# Shaping a minibinder for a gamma carbonic anhydrase family protein

Target sequence: MKKSKLQFIHPKATVVGSVKLGKYVSIWPGAVLRGDFHKIEVGDYTNVQDNAVLHGSHTKPAIVGNNVSIGHGAIVHGCTIGDYVLVGMGAIILSGAKIANNCFIGAGALVPEDAKLESGVYVGVPARKFRDMKKGDHDYIRKNALDYWEMAQKYMRNK

Starting binder sequence: HRAPRAEIEAIVAELAEIRARAERLRGNPAGLLQFARRTADRVIELLRRLTELADDAPPDPETDELLEQAAEDLGEMGAPHGDLRDAIDRRRS

Co-folded model of the target and the binder:
């Protein structure tokens, strides 16, 4: 089975239905990826943290790009997320939302149905653009994605 | 005579406490959501002030260590701290 070296799926995570995982993906305790209504796609170097949920709506898949961090307890439902995005802990992204590359979604933010977010930092309920991305934001998003894969490798080595 | 180090220490300690409480809520998604929303404005306020202090504080390895700890805690909380990260980078020689 080829999954052992290219992905990490924690034993307490739940991955069911039509789910496509890229290389170097890590799925952490309590996370739920449900591809039963519509498919789930997760790109390379993306991490789905503790108790986060990815689920398609009846009409829309959940598509997540590369180098994305889906924070603890976040909900990604029937939406499209580009590359180099951070979804903060507890954030909720609703059906039909389209999040461009290079977005930072703040902890606890609510991205409403069908929202179209250009590159930027978004916070609040409902989420609104707080500012443009800074170099430090770009650096953190890239670092965090790589750090999670490194941590997954340590888990797989049991060290 | 200001004491920017003492204010930096206080802010860093408060951010660490917020991060620690969020960590204890990892197994409780509903609680984590409510906590994140309840603390979001405070975290943004602390971040803004800490960034100002980072730009104004004199060179000091202990201050740099405190700022790095805060950046790590902010990142773990999913707080958009790029301004602070850039300020820390400006302090490096």
């Amino acid at each position: 089975m080829k999954k052992s070296k290219l992905q990490f799926i924690h034993p307490k995570a739940t991955v069911v239905g039509s789910v496509k995982l890229g290389k170097y993906v890590s799925i952490w305790p309590g996370a739920v990826l449900r591809g039963d209504f519509h498919k789930i796609e997760v790109g390379d170097y993306t991490n789905v943290q503790d108790n986060a949920v990815l689920h398609g709506s009846h009409t829309k898949p959940a598509i997540v790009g590369n180098n994305v961090s889906i924070g603890h307890g976040a909900i990604v439902h029937g939406c499209t997320i580009g590359d180099y995005v951070l979804v903060g802990m507890g954030a909720i992204i609703l059906s039909g939302a389209k999040i461009a590359n290079n977005c930072f979604i703040g902890a606890g933010a609510l991205v409403p149905e069908d929202a179209k977010l250009e590159s930027g930092v978004y916070v609040g309920v409902p989420a609104r653009k707080f500012r443009d991305m800074k170099k430090g934001d770009h650096d953190y998003i890239r670092k965090n994605a790589l750090d999670y894969w490194e941590m997954a490798q340590k888990y797989m080595r049991n060290k | 005579h200001r004491a920017p180090r003492a204010e930096i220490e206080a802010i860093v300690a408060e951010l660490a406490e917020i991060r620690a409480r969020a960590e204890r809520l990892r197994g409780n998604p509903a609680g984590l959501l409510q906590f994140a929303r309840r603390t979001a404005d405070r975290v943004i306020e602390l971040l803004r002030r800490l960034t100002e202090l980072a730009d104004d504080a004199p060179p000091d390895p202990e201050t740099d260590e405190l700022l790095e700890q805060a950046a790590e805690d902010l990142g773990e909380m999913g707080a958009p701290h790029g301004d602070l990260r850039d300020a820390i980078d400006r302090r490096r020689s």

The target is a gamma carbonic anhydrase family protein from Candidatus Naiadarchaeales. Its site spans loops carrying D50, N51, H72, M89 and A107, strands carrying F104, V121, F130 and R131, and a helix carrying G136, D137 and Y140. The 93-residue binder meets it with four helices and a loop.

All structures and binding outcomes here are predicted, not measured. Each step makes one or more replacements in the reference, the best design so far, and is compared with it.

## Binder helices 2 to 4 and the interface loop

Step 1. What does D83Y in helix 4 do?

Result: Predicted affinity is far lower. Binder D83 forms salt bridges with target R131 and K134, whereas the variant cannot be placed reliably on the target. Lost charge, added bulk or both may be responsible.

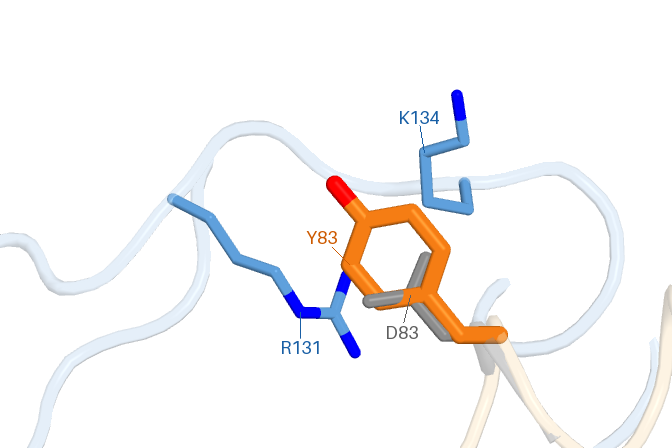
D83Y beside target R131 and K134, with the old side chain gray, the new one orange and target residues blue. Here and below, any dashes link polar atoms that lie close in one sampled model; the text follows the consensus of the predictions, so the two can differ.

Step 2. How do L32I in helix 2, G78S in the loop and D86R in helix 4 fare together?

Result: They are predicted to impair binding. Binder I32 still rests against target H72 and M89. Position 78 trades a backbone hydrogen bond with target A107 for a bond to M89, and R86 gives up aspartate's bond to target G136. Binder A22 and L33 also lose packing, and D83 its salt bridge to target R131. No single replacement can be blamed.

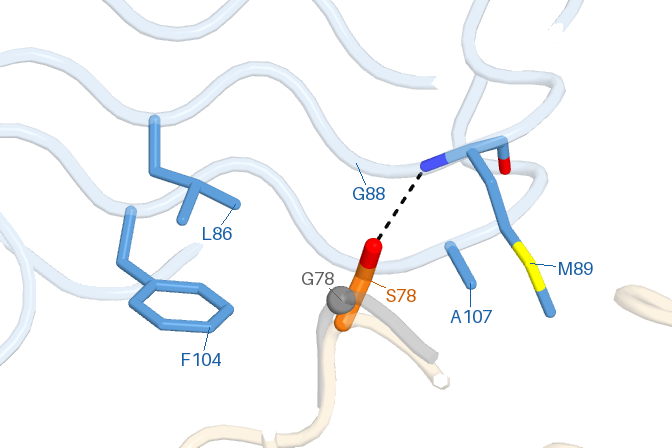
G78S with target G88, M89 and A107.

Step 3. What follows from G75L in helix 3?

Result: It is predicted to impair binding severely. The backbone of binder G75 hydrogen-bonds to target Y140, and with leucine no dependable complex emerges. Such a close approach may leave little room for a side chain.

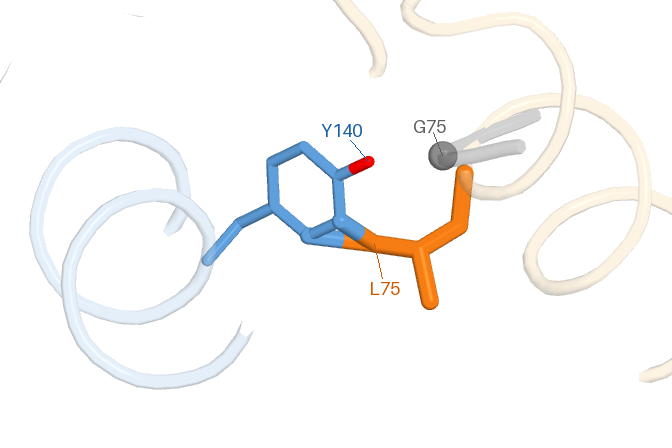
G75L beside target Y140.

Step 4. What about P29V in helix 2?

Result: Predicted affinity is much lower. Binder P29 sits against target N51, while the valine variant has no clear binding position. The two residues are similar in size, so proline's ring shape or rigid backbone probably matters.

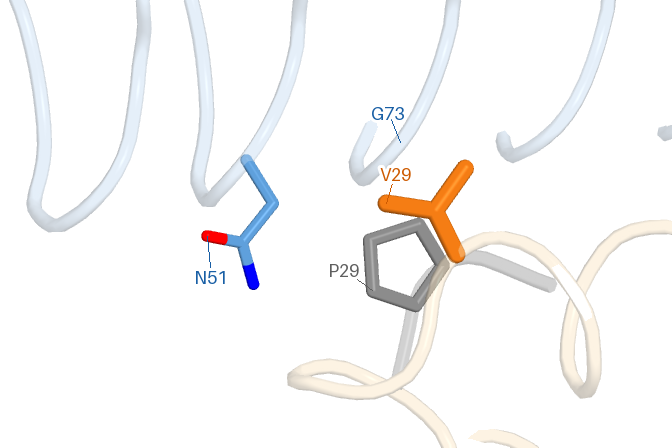
P29V with target N51 and G73.

## Binder helix 1

Step 5. How does R26V in helix 1 fare?

Result: It is predicted to improve binding and becomes the reference. The salt bridge to target D50 disappears, but valine packs against D50 and H72 and keeps the backbone hydrogen bond to target N51. A compact side chain may fit at less cost than a flexible arginine, which must be ordered and partly stripped of water.

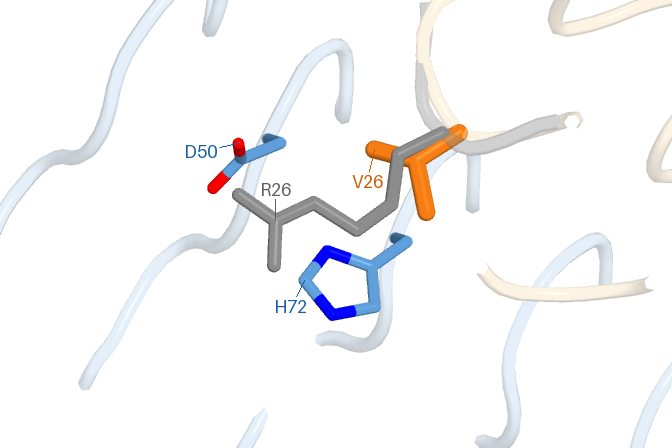
R26V beside target D50 and H72.

Step 6. What does V12A, also in helix 1, do?

Result: Predicted affinity is about the same, and V12 stays. Neither side chain touches the target consistently, which likely explains the tolerance.

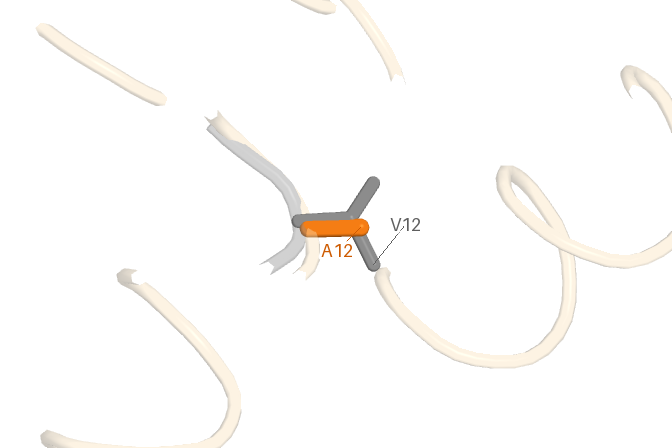
V12A, with no target residue near enough to draw.

## Around target M89, A107 and Y140

Step 7. What happens with A36V, G75S and D86Q, in helices 2, 3 and 4?

Result: Predicted affinity is far lower. In the reference, binder A36 lies against target A107, while G75 and D86 hydrogen-bond to target Y140 and G136, respectively. The variant's placement is uncertain. Crowding at the small residues is plausible, but the effects cannot be separated.

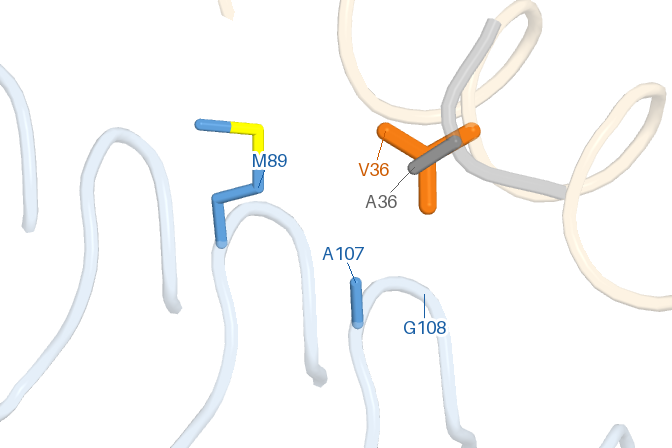
A36V with target M89, A107 and G108.

Step 8. How about R37L, M77Y and G82N, in the same three helices?

Result: The set is predicted to impair binding greatly. Binder L37 loses arginine's hydrogen bond to the target G108 backbone and its packing against V125. Binder Y77 adds contact with target A107, and N82 hydrogen-bonds to target G136 and D137. Elsewhere, binder D86 gains a salt bridge to target K134, but P80 loses its backbone bond to target R131. New contacts evidently need not make up for lost ones.

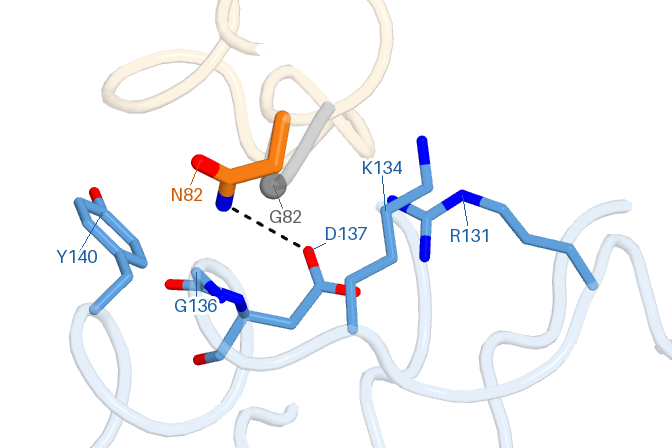
G82N with target G136, D137 and Y140.

Step 9. What comes of A22V in helix 1, L32V in helix 2 and P80N in the loop?

Result: Predicted affinity is much lower, with no trustworthy arrangement of the complex. In the reference, binder A22 and L32 touch target M89, and P80 lies on target F104 and V121. Polar asparagine may suit that hydrophobic patch poorly, though either valine could contribute.

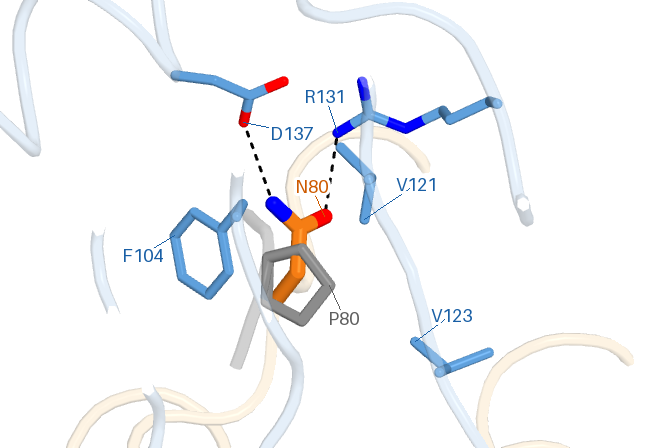
P80N with target F104, V121 and R131.

Step 10. What does A79K in the loop do?

Result: It is predicted to impair binding sharply. Alanine only grazes target F104. Lysine reaches target A107, but neighbouring binder P80 loses its backbone hydrogen bond to target R131. The long, charged side chain may displace the loop.

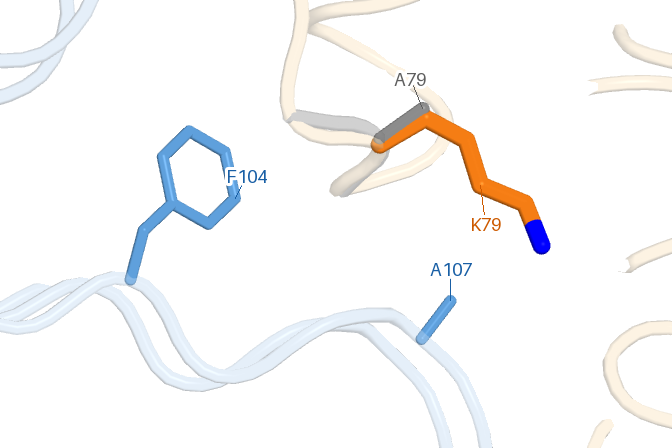
A79K beside target F104 and A107.

Step 11. How does M77Y in helix 3 fare alone?

Result: Predicted affinity is essentially unchanged, and M77 stays. Tyrosine keeps methionine's contact with target M89 and adds A107, without evident benefit. This suggests that the loss in step 8 involves R37L, G82N or the combination.

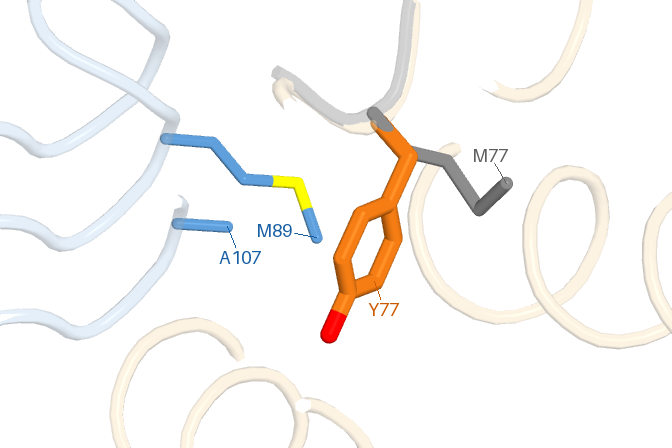
M77Y beside target M89 and A107.

Step 12. What if M77Y comes with P29F in helix 2 and G75R in helix 3?

Result: Predicted affinity is far lower. The binder finds no convincing position, leaving the former contacts with target N51, Y140 and M89 unresolved. Steps 3, 4 and 11 point toward positions 29 and 75, without distinguishing them.

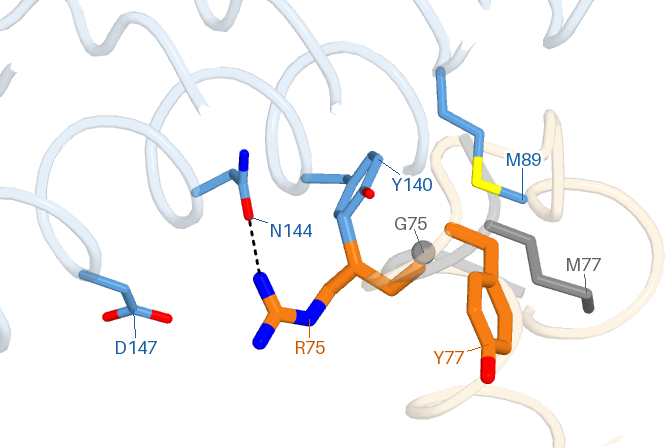
M77Y and G75R with target M89, Y140, N144 and D147.

## Along binder helix 2

Step 13. What follows from Q34R in helix 2?

Result: Predicted affinity holds level, and Q34 stays. Neither residue engages the target steadily, so the added charge apparently finds no partner there.

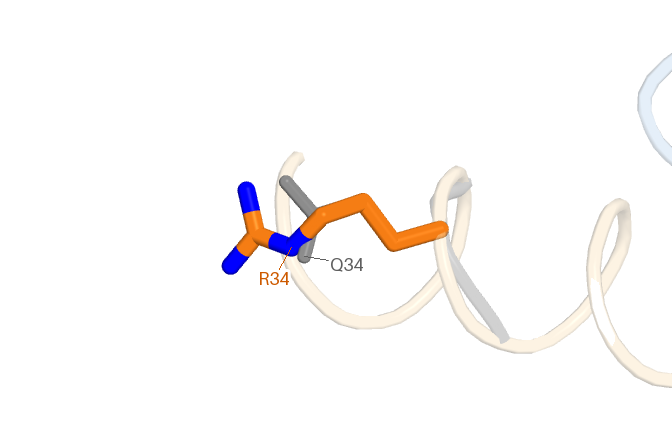
Q34R, with no target residue near enough to draw.

Step 14. And L33R, one position earlier?

Result: Predicted affinity is higher, and L33R joins R26V in the reference. Leucine touches target G90 and I92. Arginine keeps those contacts, extends to target G73 and I75, and hydrogen-bonds to the G73 backbone. Its hydrocarbon stem and polar tip seem to suit this surface, even though binder A36 lets go of target A107, and R37 of target G108.

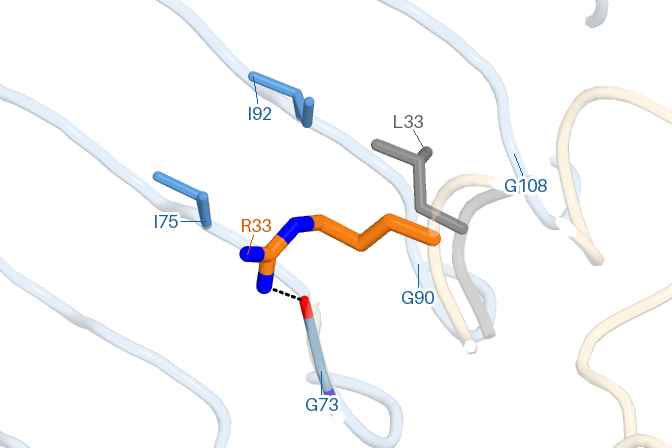
L33R with target G73, I75, G90 and I92.

## Around target F130 to Y140

Step 15. What does G82Y in helix 4 do?

Result: Predicted affinity is about the same, and G82 stays. Glycine's backbone hydrogen bond to target D137 gives way to packing against G136, D137 and Y140. Other binder residues gain contacts with target V123 and F130 but lose some with M89 and R131. Gains and losses may cancel.

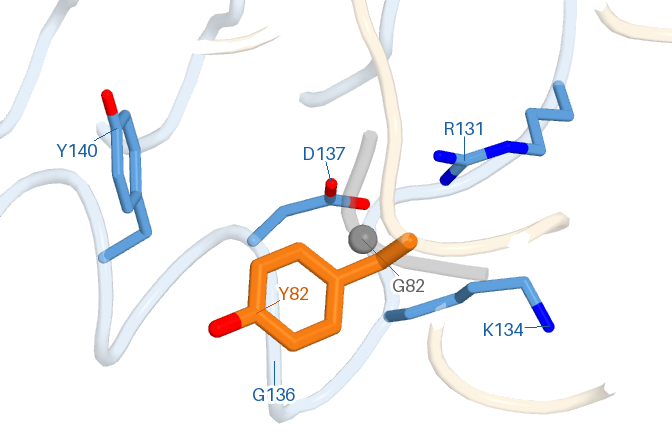
G82Y with target G136, D137 and Y140.

Step 16. How do R48Q, E76W and D83E, in helices 2, 3 and 4, fare together?

Result: They are predicted to improve binding, and all enter the reference. Binder Q48 just brushes target F130, where arginine has no lasting contact. Binder E76 hardly reaches the target at Y140, whereas W76 lies against target H72 and M89, and binder L32 leaves M89. Binder E83 keeps the salt bridge to target R131 but now only packs against K134. The broad tryptophan ring is a plausible contributor, although no variant isolates it.

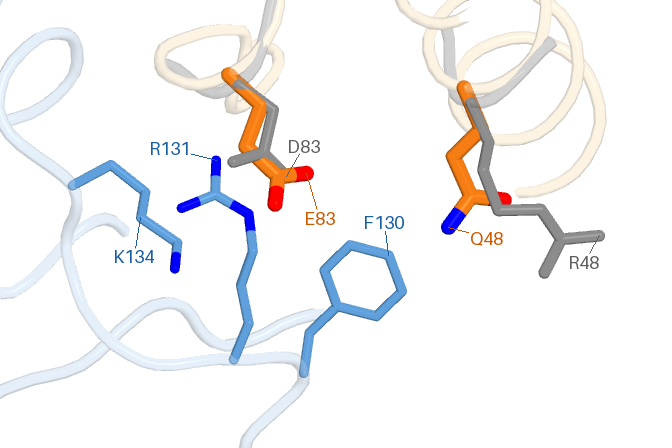
D83E and R48Q with target F130, R131 and K134.

## The whole interface

The best design carries R26V, L33R, R48Q, E76W and D83E. Its predicted affinity is far higher than the starting binder's, and its interface is modelled with confidence.

Final binder sequence: HRAPRAEIEAIVAELAEIRARAERLVGNPAGLRQFARRTADRVIELLQRLTELADDAPPDPETDELLEQAAEDLGWMGAPHGELRDAIDRRRS

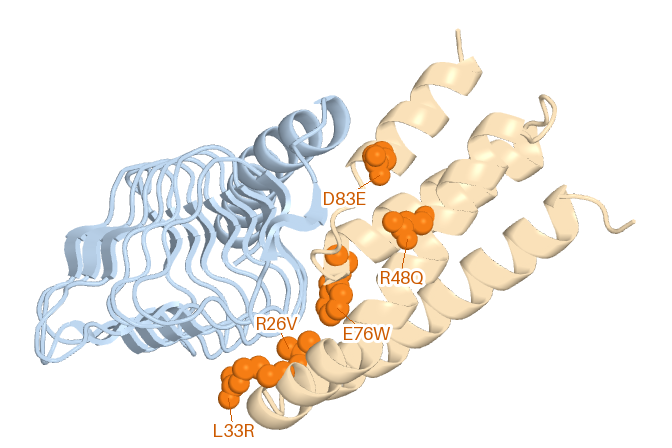
The final complex, with the target pale blue, the binder pale orange and side chains that differ from the start as orange spheres.

Against the target's loops, the predictions favor compact valine at binder position 26, proline at 29, and arginine at 33 for combined packing and hydrogen bonding. They favor glycine at 75, beside target Y140, and an acidic residue at 83, facing target R131. Tryptophan at 76, over target H72 and M89, and proline at 80, over target F104 and V121, have support only from combined replacements.

Binder positions 12, 34, 77 and 82 tolerate the single replacements tried. The predictions argue against valine at 29, bulk at 75, lysine at 79, and exchanging the negative charge at 83 for an aromatic ring.